Client: My target is a bacterial type II toxin-antitoxin system toxin of the RelE/ParE family.

Target sequence: MQIRWLPSAAEDLEGIHEYLSSNHPNYAARTIRAIYEAVQGLRRFPYRGRPTSEPGVRVMQLPRSPYLIFYRLHEGAIEVLYIRHGAQDNPL

Starting binder, a 63-residue minibinder: MSERAERVWRRAERRLRRAGKSPEAIRRARAEFERIVSGRDDDEDEDYIARAGYIIAISIFLG

Here is the predicted structure of the unmutated complex.
């Protein structure tokens, strides 16, 4: 199953990396790795995330990070839609 | 892969080589980069996808 990063999700990833590199540099690479690995895991377990109120959109929380990954299954692909910070209501 | 994505990859590759990563590690990083950018080929999306690919490659393979 193919994974496609929508522009909004890619932009969110860049923003997270920029924020962490400036403010929490010891965690930046580790956090990006965790996000990427969680997204890749959807290839085996595409329904791991829970449904949201938005039809077709599911959300997955990382086990040791406050980030929430929003995605959908579309035409046999996993589309990563956006990434939100769940604990602080931070746009990054 | 587009010419722009290839230029971004070469920047990642140079960093990995300077850090002493093996040819095998660099091949794996390239494969992951290609996996990320191959999902989008719209001109409007190319810059964001290539930058995301760079960030992921460096984060995973350089640390």

Where does it sit?

Consultant: Its second and third helices and their connecting loop lie against two target helices and a neighboring strand. All structures and effects here come from computed comparisons of designs, not from measurement.

Client: I'll compare each design with the best so far, the reference. Claim: binder mutation E32→F makes a better binder. Agree?

Consultant: Disagree; it is predicted to bind worse. E32 touches and hydrogen-bonds to target Y36. Phenylalanine keeps the contact but loses the bond, which probably explains the drop.

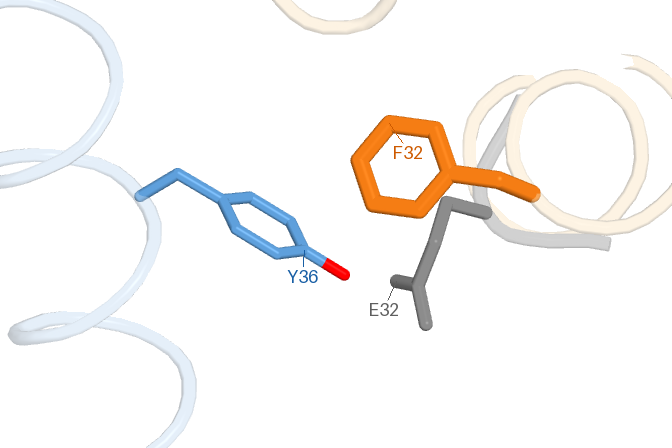
E32→F beside target Y36, with the old side chain gray, the new one orange and target residues blue. These views use one predicted model apiece and draw its polar contacts as dashes; some don't hold up in repeat predictions, and the text doesn't count them.

Client: True or false: R35→A would favor binding.

Consultant: False; the prediction strongly disfavors it. R35, in the binder's second helix, lies near target R43. Removing a like charge might seem helpful, yet no reliable binding pose emerges. The contacts don't explain this.

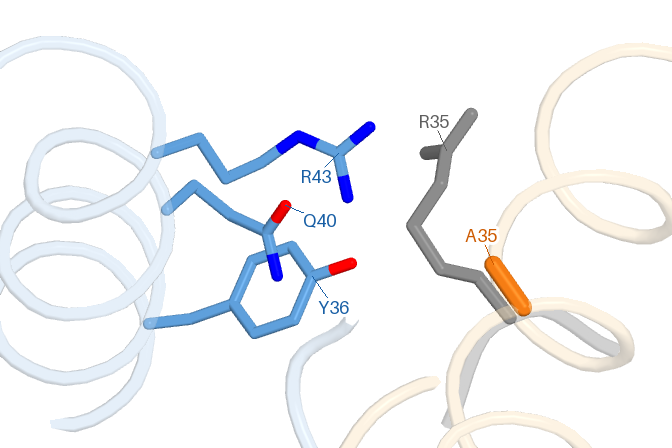
R35→A overlaid on the earlier pose, with target Y36, Q40 and R43.

Client: Does R40→H with A52→G gain or lose affinity?

Consultant: Likely neither. In the binder's loop, histidine gives up arginine's contact with target W5. In the third helix, alanine rests on target A10, while glycine only grazes A10 and L13. Binder I49 picks up target P7. The separate effects are unknown, and the reference stays.

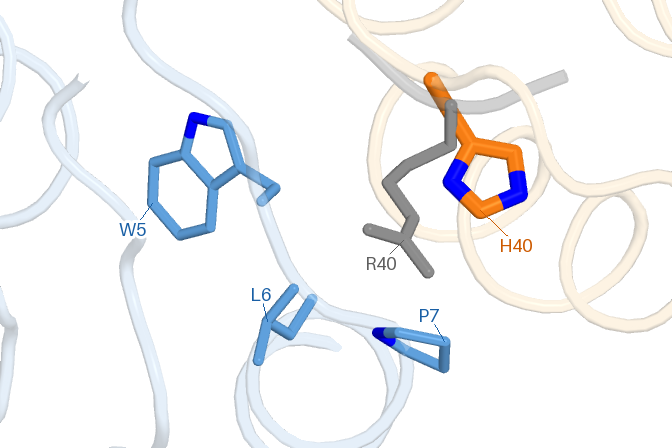
R40→H with target W5, L6 and P7.

Client: What's the likely effect of I49→F?

Consultant: Likely a large loss in binding. I49, in the third helix, sits against target W5. Phenylalanine reaches L6 and P7 too, but more contact need not mean better fit; the ring may be too bulky.

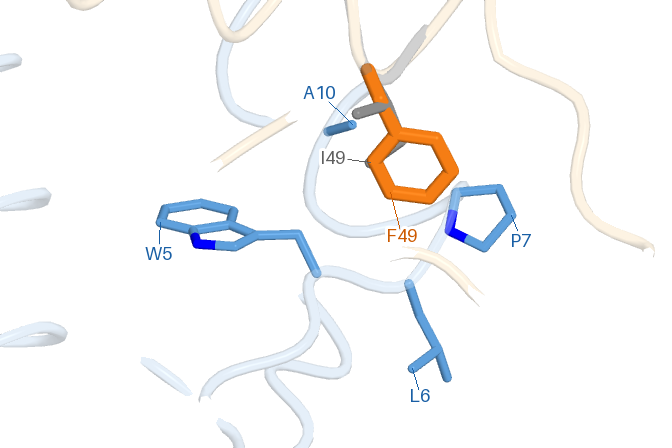
I49→F with target W5, L6, P7 and A10.

Client: Judge S59→A: does binding drop?

Consultant: Yes, sharply in the prediction. S59, late in the third helix, nestles against target A29 and I32, whereas the alanine design has no dependable pose. The hydroxyl may matter, though these contacts don't show how.

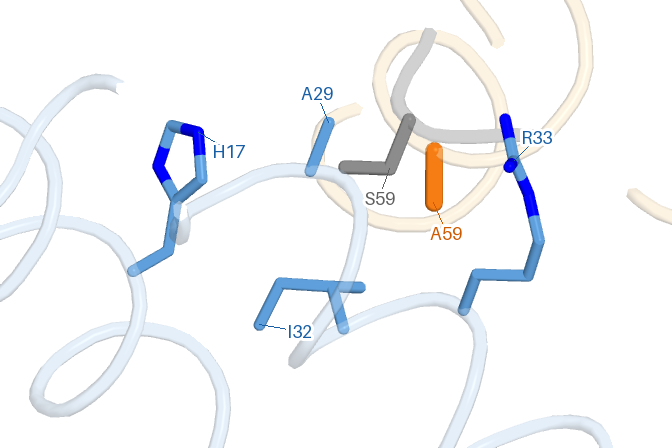
S59→A overlaid on the earlier pose, with target H17, A29, I32 and R33.

Client: Will I56→E let the binder engage more strongly?

Consultant: No, far less strongly, the model predicts. I56 fits against target L13 and Y36. With glutamate the placement becomes uncertain, plausibly because burying a charge in this hydrophobic patch is costly.

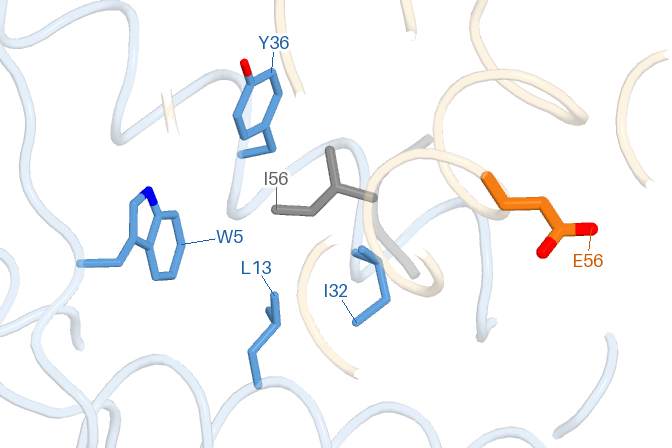
I56→E overlaid on the earlier pose, with target W5, L13, I32 and Y36.

Client: Claim: R51→E improves on the reference. Agree?

Consultant: Disagree; predicted binding is much worse. R51, in the third helix, lies along target E14 and forms a salt bridge with it. Glutamate presumably turns attraction into repulsion, and no convincing pose remains.

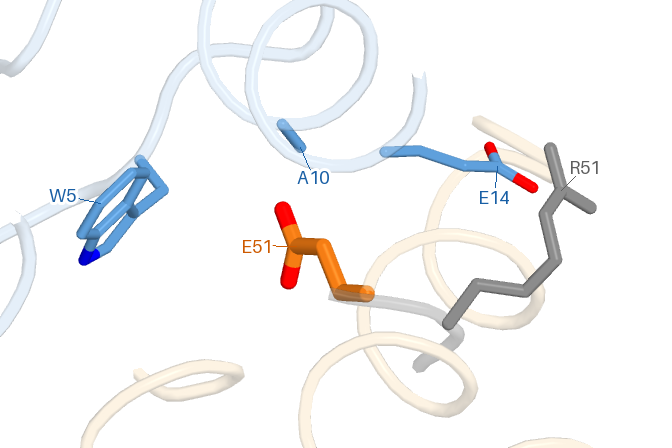
R51→E overlaid on the earlier pose, with target W5, A10 and E14.

Client: True or false: R51→W would favor binding.

Consultant: False; expect it to be strongly disfavored. The binder again has no trustworthy placement. Tryptophan offers surface but no charge to pair with target E14, suggesting that bulk cannot replace the salt bridge.

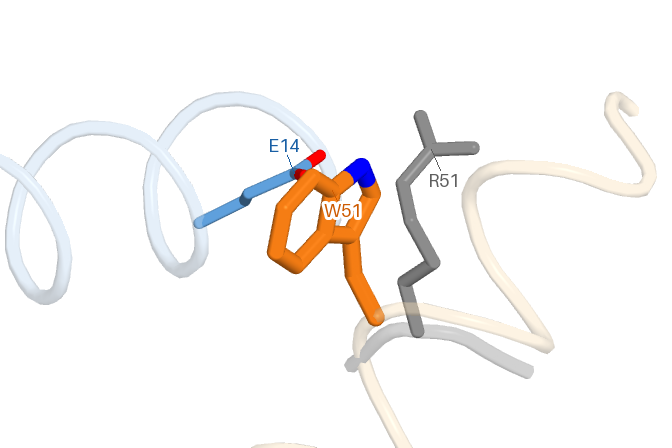
R51→W overlaid on the earlier pose, with target E14.

Client: Is I49→Y likely to gain or lose affinity?

Consultant: Likely to lose a great deal. Isoleucine's contact with target W5 gives way to an unreliable pose. Both aromatics fare poorly here, which suggests limited room.

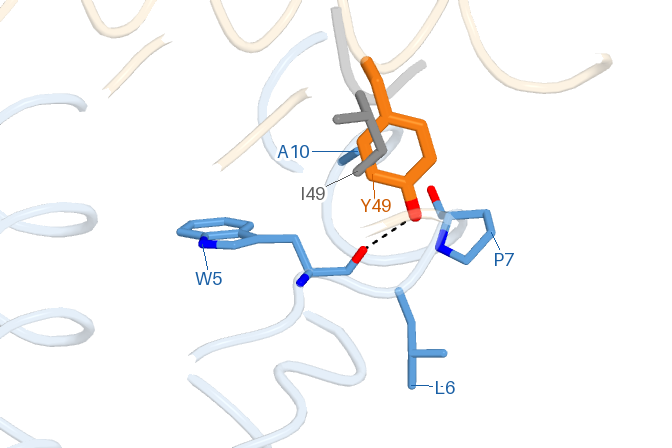
I49→Y with target W5, L6, P7 and A10.

Client: What's the likely effect of G39→A?

Consultant: Likely a large gain, making this the reference. G39, ending the second helix, only brushes target Q2, I3 and R4; alanine settles against Q2. Binder D41 gains a salt bridge to target R4, and I56 takes over from I49 in touching target W5. The methyl may fill a gap and steady the helix end.

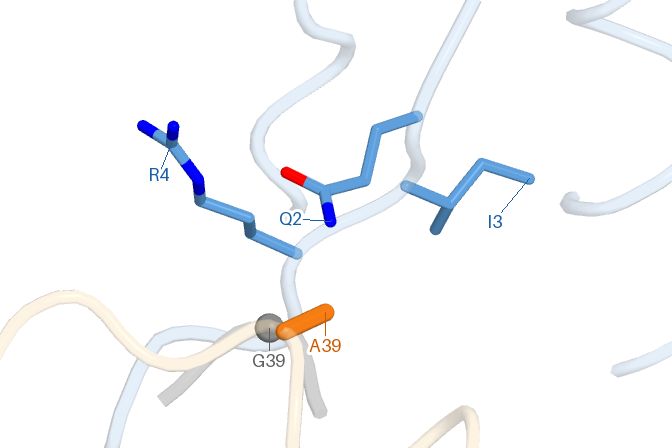
G39→A with target Q2, I3 and R4.

Client: Judge R51→K with I60→Y: does binding drop?

Consultant: Yes, steeply in the prediction. The reference pairs R51 with target E14 and rests I60 on target R33 and Y36; this design has no credible pose. Lysine has shorter reach and tyrosine more bulk, so either or both could be responsible.

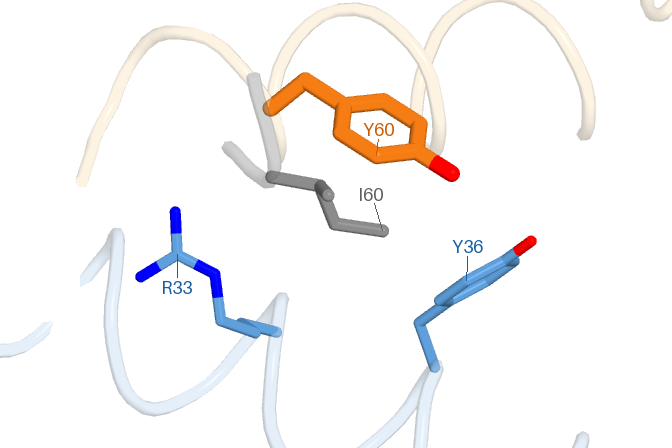
I60→Y with target R33 and Y36.

Client: Will A25→R with Y48→K engage the target more strongly?

Consultant: Yes, more strongly as modelled, and both carry forward. Position 25, in the second helix, makes no consistent target contact either way. In the third helix, tyrosine leans on target P7 and E11, while lysine forms a salt bridge with E11. Target R4 also gains a backbone hydrogen bond with binder A39 and a salt bridge with binder E44. The new charge pairs are a plausible cause, but neither mutation is isolated.

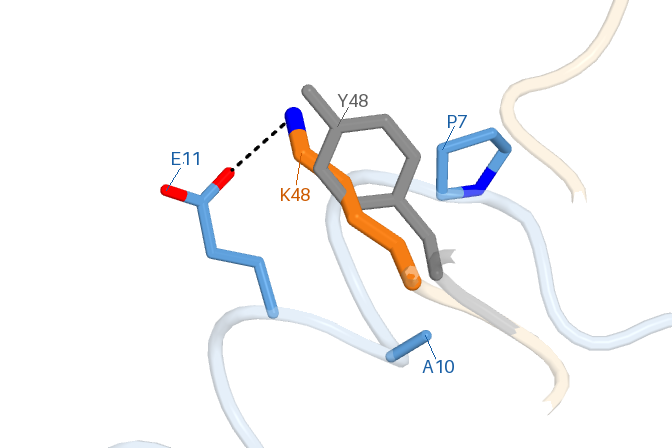
Y48→K with target P7, A10 and E11.

Client: Claim: D41→R makes a better binder. Agree?

Consultant: Agree; it is predicted to bind better and becomes the reference. This loop position trades its salt bridge with target R4 for one with target E75, and lies against R4 despite their like charges. Binder R35 also no longer sits close to target R43. Perhaps the trade pays because binder E44 already partners R4.

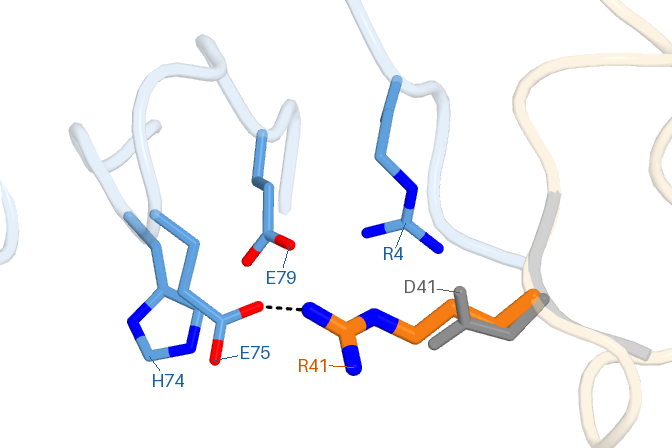
D41→R with target R4, H74, E75 and E79.

Client: True or false: E32→D would favor binding.

Consultant: False; predicted binding is essentially unaffected, so the reference stands. The shorter acid still touches and hydrogen-bonds to target Y36, supporting the idea that the bond matters more than length.

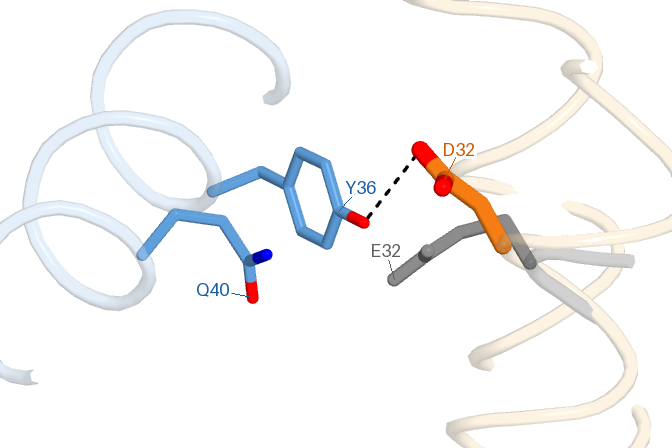
E32→D with target Y36 and Q40.

Client: Is I60→L likely to gain or lose affinity?

Consultant: Likely neither, and I60 stays. At the end of the third helix, leucine covers target R33 and Y36 as isoleucine does, so a similar hydrophobic side chain seems sufficient.

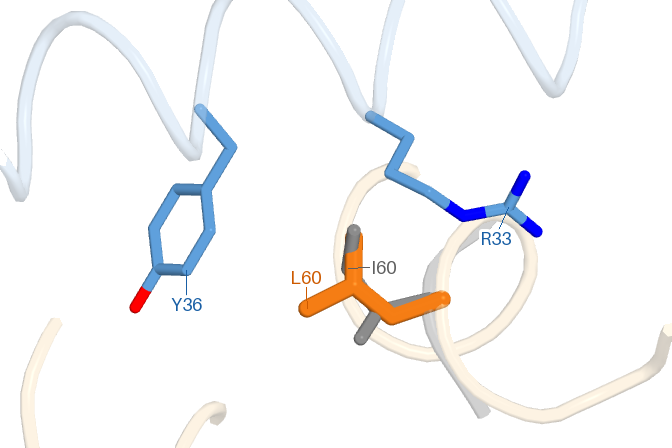
I60→L with target R33 and Y36.

Client: What's the likely effect of I60→E?

Consultant: Likely a large loss. Glutamate keeps contact with target Y36 but loses R33, despite their opposite charges, and comes near target E37. Repulsion and poorer hydrophobic packing probably both contribute.

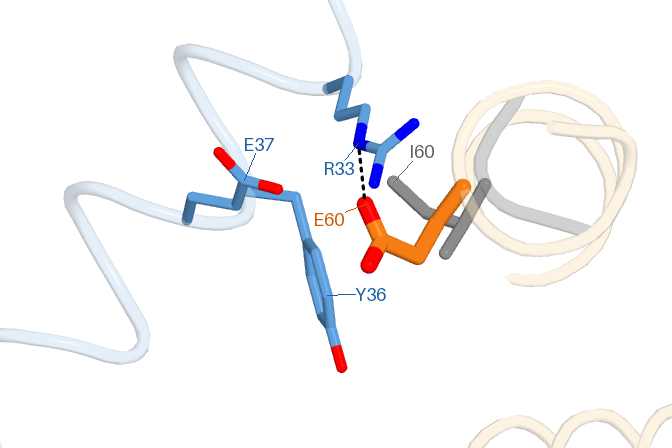
I60→E with target R33, Y36 and E37.

Client: Which design is best overall?

Consultant: The one carrying A25→R, G39→A, D41→R and Y48→K. It is predicted to bind far better than the start, with a confidently modelled interface.

Its sequence: MSERAERVWRRAERRLRRAGKSPERIRRARAEFERIVSARRDDEDEDKIARAGYIIAISIFLG

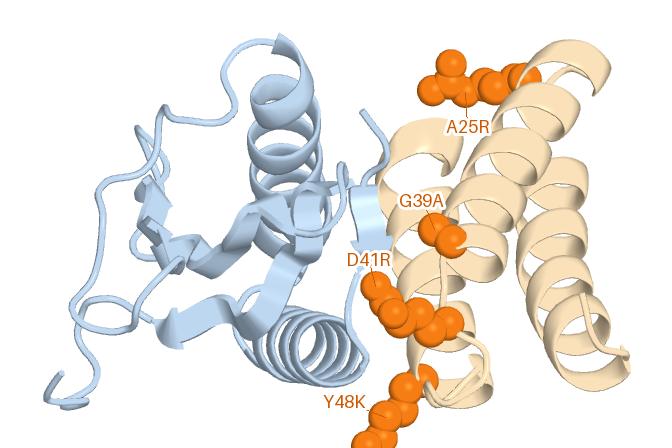
The final complex, with the target pale blue, the binder pale orange and side chains that differ from the start as orange spheres.

Client: What does this target want from a binder?

Consultant: The predictions favor a hydrophobic third-helix face: isoleucine at 49 by target P7, at 55 by H17 and I32, and at 56 by W5, L13 and Y36, with isoleucine or leucine at 60 against R33 and Y36. They also favor serine at 59, alanine at 39 beside target Q2 and R4, and an acid at 32 to hydrogen-bond with target Y36.

Around that face, they favor charge pairs: binder R51 with target E14, R41 with target E75, and probably K48 with target E11 and E44 with target R4. Keep binder R35, although its role is unexplained. The predictions argue against aromatics at 49, phenylalanine at 32, tryptophan at 51, alanine at 35 or 59, and glutamate at 51, 56 or 60.